The target was lipoprotein LppE from Mycobacteriaceae, possibly a single domain of it.

Target sequence: MRGAALWLPTAMAVVAASACSTPPSALGTRTAEVRIADGSAERFPVICNQYEWQWIIETPESDPGFTAIVNTGETVTAELVHLRGVDGFSGTFGRDVVGEGTARVDNGVFHISGTAFGGTEDDPAAMLDREFRISTDC

Starting minibinder sequence: SEARLKRIKAMDPEDLEKYEEILKKLKDILKEAKDNWKNNGDSNPFLEDLFDEFDGRYEDAVEVLEAKQ

This is the structural model for those sequences.
Amino acid sequence: MRGAALWLPTAMAVVAASACSTPPSALGTRTAEVRIADGSAERFPVICNQYEWQWIIETPESDPGFTAIVNTGETVTAELVHLRGVDGFSGTFGRDVVGEGTARVDNGVFHISGTAFGGTEDDPAAMLDREFRISTDC
Amino acid sequence: SEARLKRIKAMDPEDLEKYEEILKKLKDILKEAKDNWKNNGDSNPFLEDLFDEFDGRYEDAVEVLEAKQ
């Protein structure tokens, strides 16, 4: 109700794709939840940057942490997810290169999931796939 | 770094060749993203840092592959 004029913010926000967008928490911290396979969810602070249809979602700390690239054009796609030391796993998904990945945005929440290729803390030379799930309200 | 080089040196040659090719293609994804942001007159430091990380890993893989020949 309060957003009757803001009832169309999603449509206006989509139409107003621009580099003028400010991260919702430029001074504060937004968070992401990340889970590797059946592991515990880990919570990270994130910084979300948007230029037109492309979002860069990254943890300020690189390890443990992640970087994700999501395009929000006609379809929402995951382009890259790079995980470092998350639940002892470090690996990468790259669209059409390695692993699998999908993304969607529901009610302002990004959901990014798939499989990343990499190794574990116990065996860094391992070449294995691990399921990942990331959610964040940028 | 020394830990990454030690890990790469322990890889089977076939796996290392795949790893090198994957790194090259991941660098291409990142280069396209970097160029997109630069075309708008902006650079994204996260993309720059991530590209440099993969470039370093790629250079290490190439160096080790050449040494095994």
């Amino acid at each position: 109700m309060r957003g009757a004029a803001l009832w169309l913010p999603t449509a206006m926000a989509v139409v107003a794709a621009s580099a003028c967008s400010t991260p919702p928490s430029a001074l504060g911290t937004r968070t992401a939840e990340v889970r590797i396979a059946d592991g515990s969810a880990e919570r990270f602070p994130v910084i979300c940057n948007q230029y037109e249809w492309q979002w860069i979602i990254e943890t300020p700390e690189s390890d443990p942490g992640f970087t994700a690239i999501v395009n929000t054009g006609e379809t929402v796609t995951a382009e890259l997810v790079h995980l470092r030391g998350v639940d002892g796993f470090s690996g990468t998904f790259g669209r059409d290169v390695v692993g699998e990945g999908t993304a969607r945005v529901d009610n302002g929440v990004f959901h990014i999931s798939g499989t990343a290729f990499g190794g574990t803390e116990d065996d860094p030379a391992a070449m294995l796939d691990r399921e990942f799930r990331i959610s964040t309200d940028c | 770094s020394e830990a990454r080089l030690k890990r790469i040196k322990a890889m089977d040659p076939e796996d290392l060749e795949k790893y090198e090719e994957i790194l090259k293609k991941l660098k291409d994804i990142l280069k396209e993203a970097k160029d997109n942001w630069k075309n708008n007159g902006d650079s994204n430091p996260f993309l720059e840092d991530l590209f440099d990380e993969f470039d370093g890993r790629y250079e290490d893989a190439v160096e080790v592959l050449e040494a095994k020949q």

All structures were modeled, so every contact and binding effect is a prediction rather than a measurement.

## Variant 1

The starting binder received Ile22→Leu + Glu53→Lys. Ile22 in helix 2 had rested on target Val98, while Glu53 in helix 3 had hydrogen-bonded to target His82 and formed a salt bridge with Arg84. The modeled interface was plausibly far less stable, and the starting design remained the incumbent. No reliable binding pose emerged. Placing a positive charge opposite Arg84 was a likely cause, although Leu22 may have contributed.

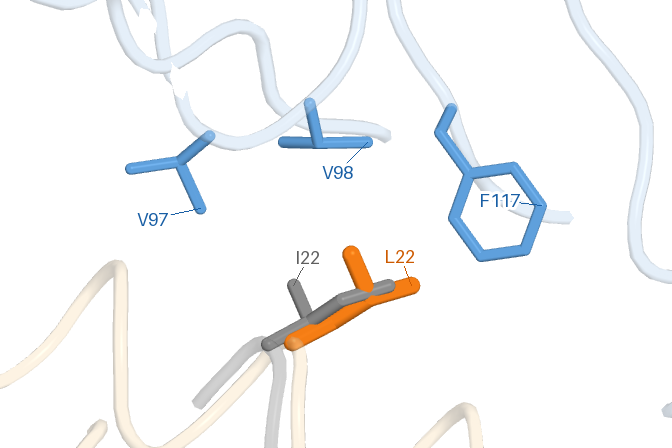
Ile22→Leu near target Val97, Val98 and Phe117, with the old side chain gray, the new one orange and target residues blue. The close-ups each come from a single predicted structure, whose polar contacts are dashed; the text goes by what most predictions agree on, which may be fewer bonds.

## Variant 2

This variant combined Ile22→Gln + Glu32→Asp + Phe46→Ala. Ile22 had touched target Val98, Glu32 in helix 2 had no stable partner, and Phe46 in helix 3 had lain against target Ile47 and Glu58. Predicted binding far surpassed that of the starting design, making this the incumbent. Gln22 reached target Val97 and Val98, Asp32 stayed unengaged, and Ala46 only grazed target Ile56 and Glu58. Binder Asn36 gained a hydrogen bond to target Gln54. Removing the bulky ring may have let the helices settle better, but no mutation was isolated.

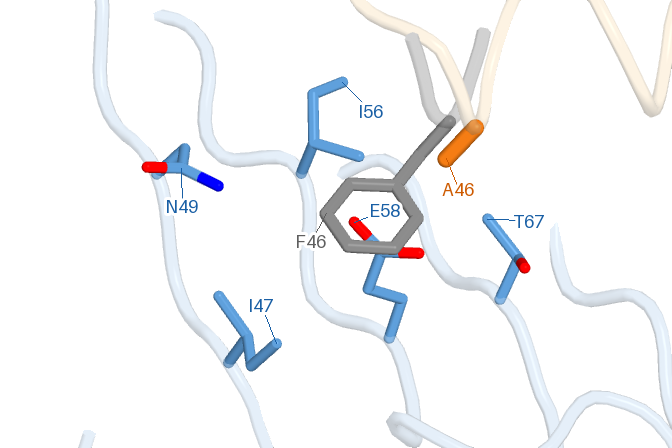
Phe46→Ala with target Ile47, Asn49, Ile56, Glu58 and Thr67.

## Variant 3

In Arg7→His + Asn40→Leu, the helix 1 arginine had contacted target Ala125 and Met127, and Asn40 in helix 2 had touched target Tyr51. Predicted affinity fell sharply, and the incumbent stood. His7 kept a hydrogen bond to the backbone of target Ala125 but lost Met127. Leu40 contacted target Tyr51 and Glu52, adding a backbone hydrogen bond to Tyr51, while binder Asn36 lost Tyr51 and Gln54. These mixed changes did not clearly explain so large a loss.

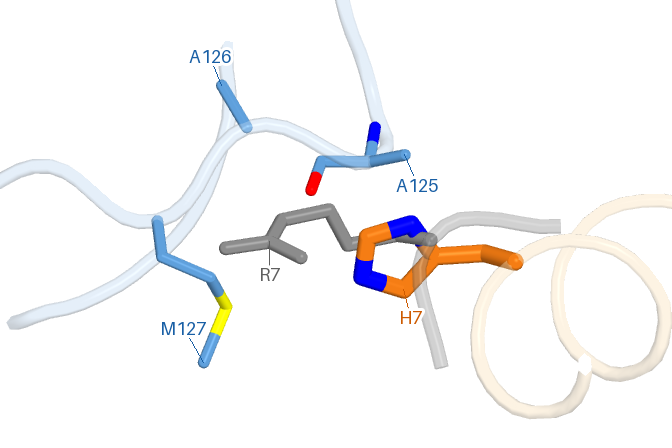
Arg7→His with target Ala125, Ala126 and Met127.

## Variant 4

Gln22→Leu + Lys25→Ser altered helix 2, where Gln22 had touched target Val97 and Val98, and Lys25 had touched Val97. The computed interface was plausibly much less stable, so neither mutation was kept. Both new residues retained those partners, but binder Leu26 lost target Val98 and binder Asn36 lost its hydrogen bond to target Gln54. Serine may have covered Val97 less well than the long lysine chain. Leucine at position 22, shared with variant 1, was also suspect.

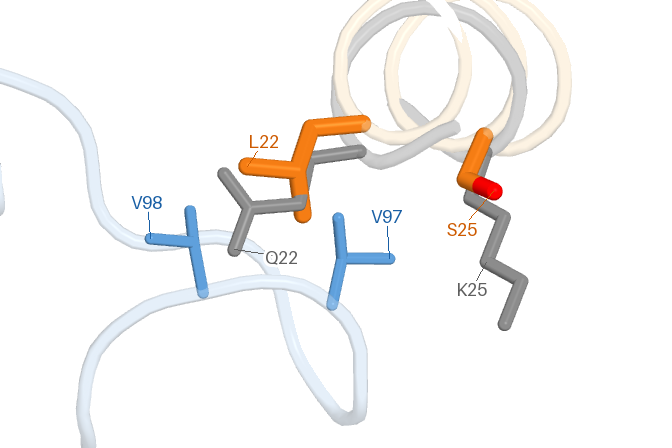
Gln22→Leu + Lys25→Ser with target Val97 and Val98.

## Variant 5

The mutations were Trp37→Tyr + Asn39→Ile + Leu47→Met. In helix 2, Trp37 had covered target Asn49, Gln50, Tyr51 and Ile56 and hydrogen-bonded to Gln54, while Asn39 had touched Tyr51. Leu47 in helix 3 had met target Ile56 and Ile69. Predicted binding trailed that of the incumbent, which was retained. Tyr37 kept only Tyr51 and Ile56, Ile39 disengaged, and Met47 preserved leucine's partners. Binder Glu53 also lost its hydrogen bond to target His82. Tyrosine probably could not replace the broad indole ring and its hydrogen bond.

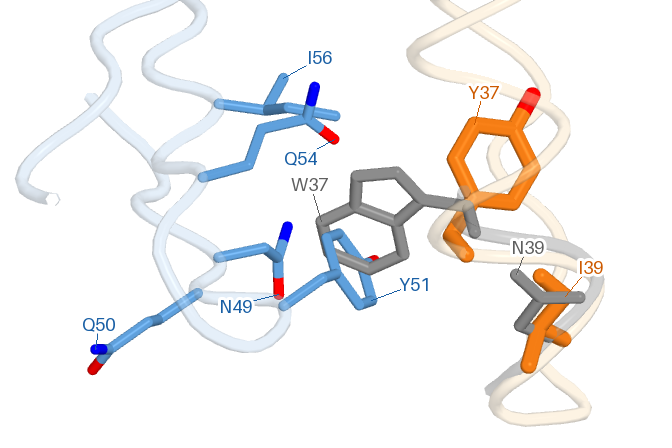
Trp37→Tyr + Asn39→Ile with target Asn49, Gln50, Tyr51, Gln54 and Ile56.

## Variant 6

Asp42→Gln + Arg57→Met replaced a loop aspartate with no stable target contact and a helix 3 arginine that had brushed target His82. Predicted affinity rose, and both mutations entered the incumbent. Gln42 lightly touched target Tyr51, and Met57 had no lasting partner. Elsewhere, binder Arg7 gained target Gly119 and Ala126, and binder Met11 engaged target Met127, although binder Asn36 lost its hydrogen bond to target Gln54. The benefit may have been indirect, since the new side chains contributed little contact.

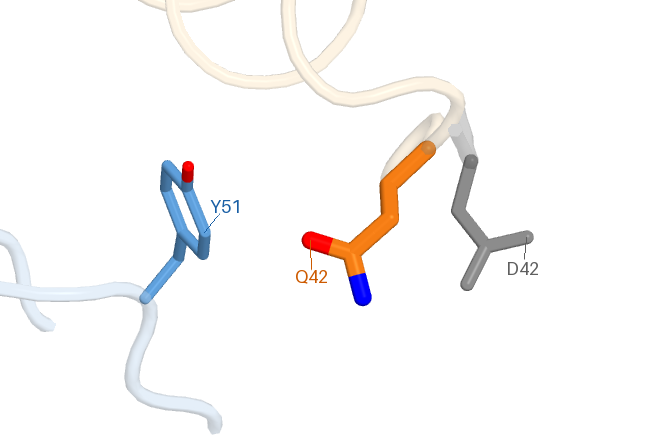
Asp42→Gln with target Tyr51.

## Variant 7

In Arg4→Phe + Asn36→Phe, Arg4 in helix 1 had made no stable contact, and Asn36 in helix 2 had only skimmed target Tyr51 and Gln54. The modeled interface was plausibly more stable, and this variant became the incumbent. Phe36 spread across target Tyr51, Glu52, Trp53 and Gln54, whereas Phe4 stayed unengaged. Binder Gln22 gained a hydrogen bond to the backbone of target Val97. Hydrophobic coverage of the aromatic Tyr51 and Trp53 was the likeliest explanation, though Phe36 was not tested alone.

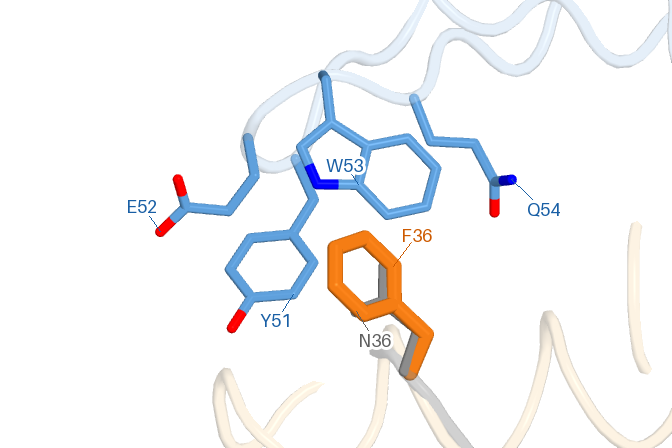
Asn36→Phe with target Tyr51, Glu52, Trp53 and Gln54.

## Variant 8

This variant carried Arg7→Lys + Leu30→Met. Arg7 had lain along target Gly119, Ala125, Ala126 and Met127, hydrogen-bonding to the backbone of Thr120 and Pro124. Leu30 in helix 2 had touched target Leu80. Predicted binding resembled that of the incumbent, which stayed in place. Lys7 contacted Gly119, Pro124 and Met127 and bonded to the backbone of target Thr120 and Asp123, while Met30 kept Leu80. Both replacements apparently preserved the relevant chemistry: a hydrogen-bond donor at the loop and a hydrophobic chain at Leu80.

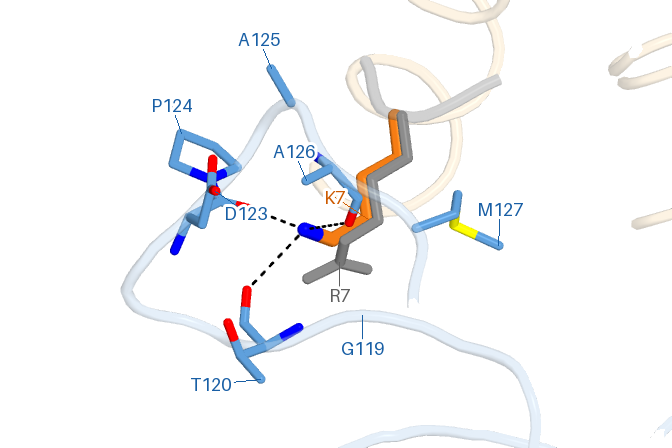
Arg7→Lys with target Gly119, Thr120 and Asp123 through Met127.

## Variant 9

Arg7→Asn + Leu30→Met + Ala46→Gly changed the same partners of the target's Gly119–Met127 loop and Leu80, plus an alanine that had grazed target Ile56 and Glu58. Predicted affinity was essentially level, and the incumbent was unchanged. Asn7 touched target Pro124 and Met127 and bonded to the Pro124 backbone. Met30 retained Leu80, and Gly46 just reached Glu58. This suggested that position 7 needed neither arginine's length nor its charge, and that position 46 needed no bulk.

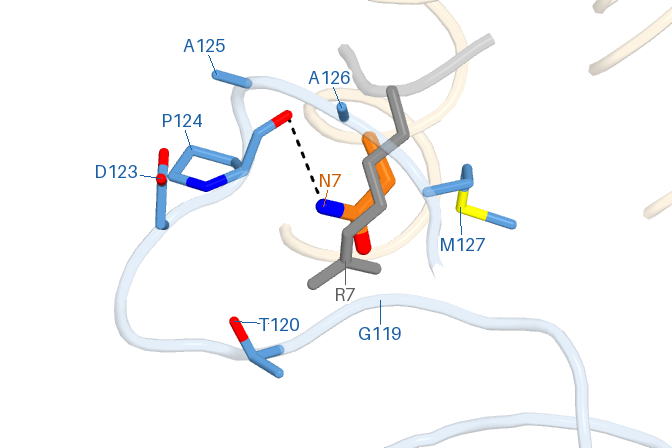
Arg7→Asn with target Gly119, Thr120 and Asp123 through Met127.

## Variant 10

Leu30→Val + Phe36→Leu shortened the helix 2 residues resting on target Leu80 and on target Tyr51 through Gln54, respectively. The computed interface was plausibly as stable as before, and the incumbent remained. Val30 made only faint contact with Leu80, but binder Ile29 and Phe54 now reached it, perhaps compensating. Leu36 lost target Glu52 while keeping Tyr51, Trp53 and Gln54, suggesting that a sizeable aliphatic chain could substitute for the ring.

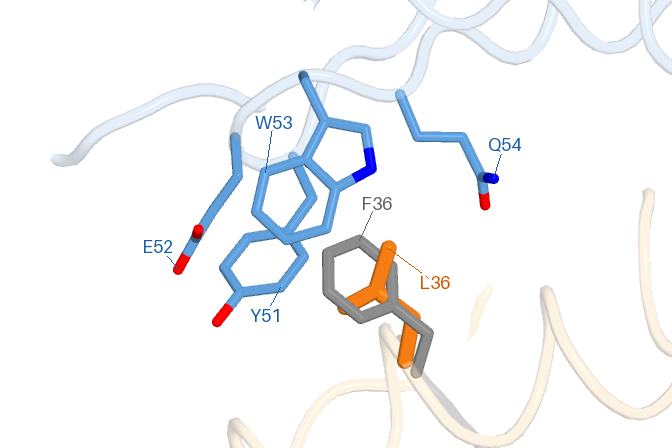
Phe36→Leu with target Tyr51, Glu52, Trp53 and Gln54.

## Variant 11

The mutations were Tyr19→Ile + Phe36→Val + Leu47→Ala. Tyr19 in helix 2 had lain against target Phe117 and Met127, Phe36 against Tyr51 through Gln54, and Leu47 against Ile56 and Ile69. Predicted binding trailed far behind that of the incumbent, and the variant was discarded. Ile19 scarcely reached its partners, Val36 lost target Glu52 and Trp53, and Ala47 only brushed Ile56. Thinning several hydrophobic patches at once probably caused the loss, though their shares could not be separated.

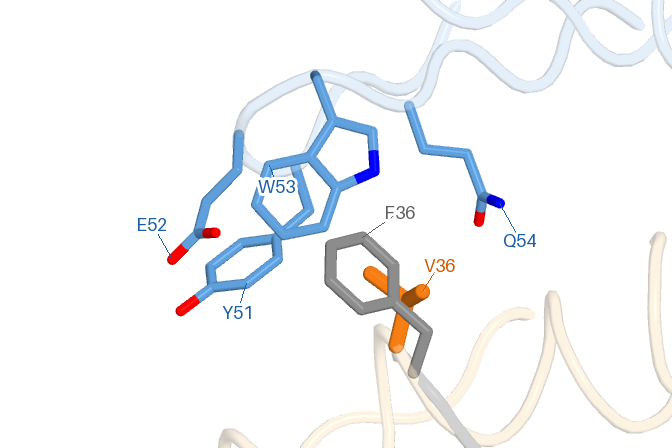
Phe36→Val with target Tyr51, Glu52, Trp53 and Gln54.

## Variant 12

In Met11→His + Glu53→Thr, the loop methionine had touched target Met127, and Glu53 had bonded to target His82 and Arg84. Predicted affinity dropped, leaving the incumbent in place. His11 contacted target Ala126 as well as Met127, whereas Thr53 only grazed His82. Since position 11 remained engaged, the likelier cause was that short, neutral threonine could not sustain the salt bridge and hydrogen bond.

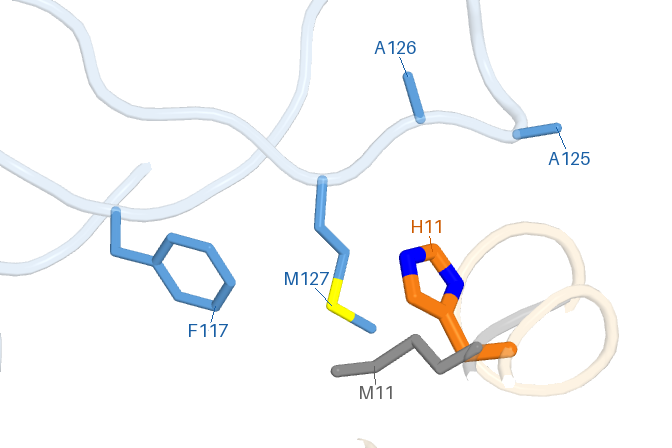
Met11→His with target Phe117, Ala125, Ala126 and Met127.

## Variant 13

This variant combined Arg7→Glu + Phe36→Gln + Leu50→His. Arg7 had bound the target's Gly119–Met127 loop, Phe36 had covered target Tyr51 through Gln54, and Leu50 in helix 3 had rested on target Thr67 and His82. The modeled interface was plausibly far less stable, so the incumbent stood. The binder could not be placed with confidence. Glutamate would be a poor partner for the loop's backbone carbonyls, and the other mutations made hydrophobic contact sites polar; any could have been responsible.

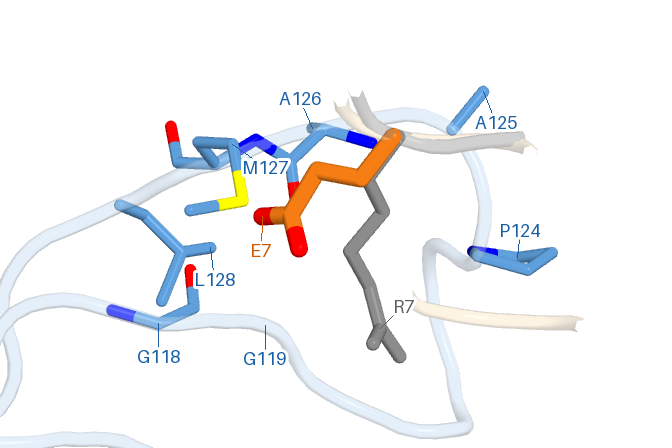
Arg7→Glu, with the variant laid onto the earlier design's pose, beside target Gly118, Gly119 and Pro124 through Leu128.

## Variant 14

Met11→Ile + Leu50→Tyr + Glu53→Leu replaced residues that had contacted, respectively, target Met127, target Thr67 and His82, and target His82 and Arg84. Binding was predicted to fall well short of the incumbent's, and no mutation was retained. Again, no dependable pose was obtained. Leucine could not form the salt bridge, and tyrosine may have crowded the space beside His82, but these remained conjectures.

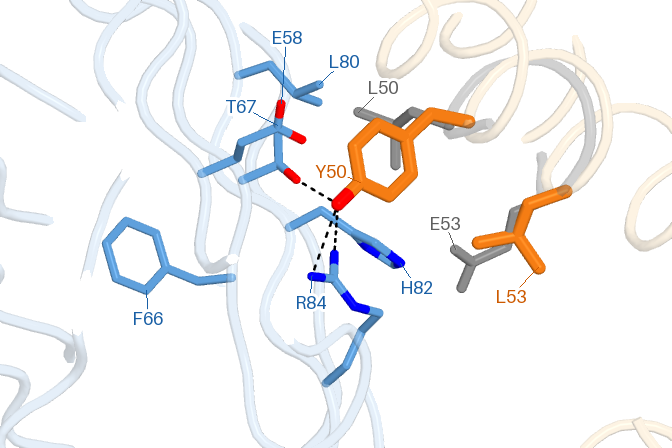
Leu50→Tyr + Glu53→Leu with target Glu58, Phe66, Thr67, Leu80, His82 and Arg84.

## Variant 15

In Ser1→Asp + Asn44→Ile, the terminal serine had no stable partner, and the loop asparagine had lightly touched target Asn49 and Ile56. Predicted affinity hardly moved, and the incumbent was kept. Asp1 remained unengaged, and Ile44 only skimmed Ile56. Both positions were probably too peripheral for these changes to matter.

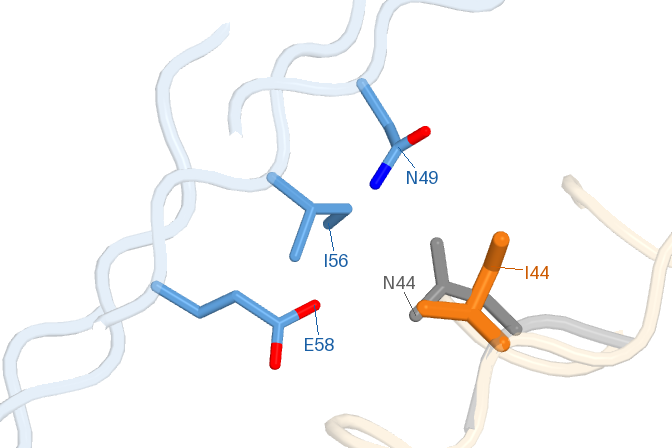
Asn44→Ile with target Asn49, Ile56 and Glu58.

## Variant 16

Arg7→Ser + Glu53→Lys altered the binder's hydrogen-bonding partners for the target's Gly119–Met127 loop and for target His82 and Arg84. The computed interface was plausibly much less stable, and the incumbent remained. The binder adopted a different pose, with Ser7 against target Trp53 and Lys53 forming a salt bridge with target Glu79. Repulsion from Arg84, perhaps compounded by a weaker hold on the loop, may have disfavored the original arrangement.

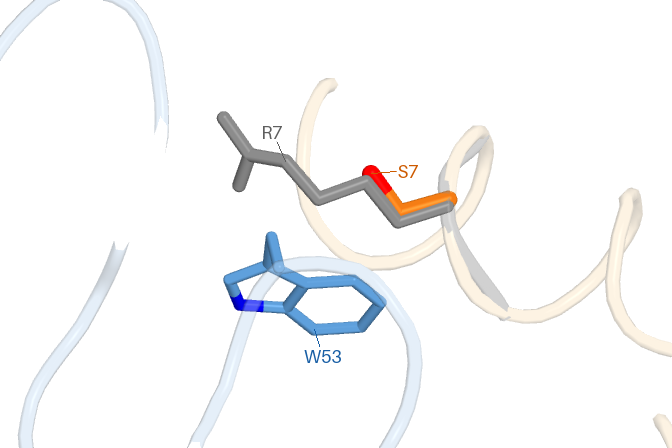
Arg7→Ser, with the old binder laid onto the new pose, beside target Trp53.

## Variant 17

The mutations were Lys6→Gln + Leu26→Ala + Glu53→Lys. Lys6 in helix 1 had brushed target Pro124, Leu26 in helix 2 had contacted target Thr92, Val97 and Val98, and Glu53 had paired with target His82 and Arg84. Predicted binding lagged far behind that of the incumbent, which was retained. No trustworthy pose resulted. Charge reversal at position 53 was again a likely cause, and alanine would also have covered less of the target's valines.

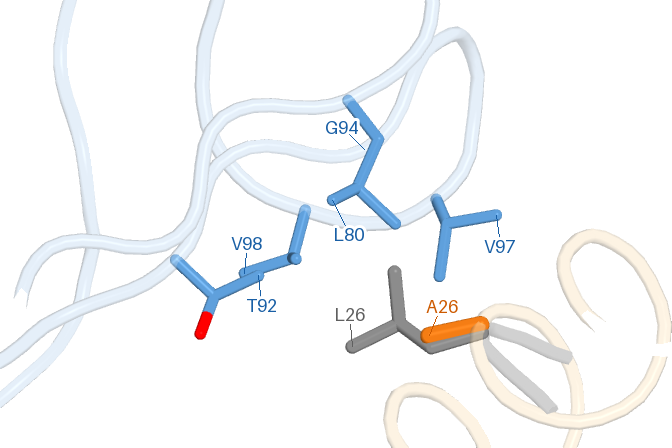
Leu26→Ala, with the variant laid onto the earlier design's pose, beside target Leu80, Thr92, Gly94, Val97 and Val98.

## Final design and target preferences

Variant 7 was the best overall, with a confidently modeled interface and far better predicted binding than the start. It carried Arg4→Phe + Ile22→Gln + Glu32→Asp + Asn36→Phe + Asp42→Gln + Phe46→Ala + Arg57→Met.

Final sequence: SEAFLKRIKAMDPEDLEKYEEQLKKLKDILKDAKDFWKNNGQSNPALEDLFDEFDGMYEDAVEVLEAKQ

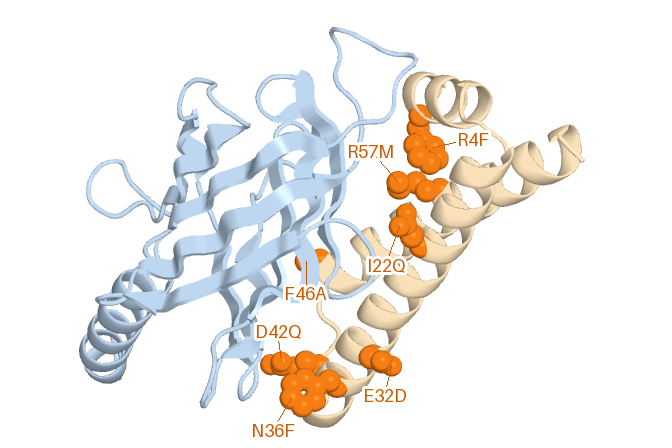
The final complex, with the target pale blue, the binder pale orange and side chains differing from the start as orange spheres.

Because mutations were always combined, individual preferences remained inferences. The predictions favored broad hydrophobic coverage by binder helices 2 and 3: Phe or Leu at position 36 over target Tyr51 and Trp53, Trp37 beside target Ile56 and Gln54, Tyr19 on target Phe117 and Met127, and leucines at 26, 47 and 50 facing target Val97, Ile69 and His82, respectively. Binder Phe54 also lay against target His82 and Thr92.

Among polar binder residues, the predictions most consistently favored Glu53 opposite target His82 and Arg84. They also supported Gln22 and Lys25 at target Val97, and Arg, Lys or Asn at position 7 to bond with the target's loop backbone. Binder position 46 did well with a small residue, while position 30 tolerated Leu, Met or Val.

The predictions argued against replacing binder Glu53, especially with lysine, and against Leu22, His or Tyr at 50, His, Glu or Ser at 7, Val or Gln at 36, and markedly smaller side chains at 19, 26, 37 or 47.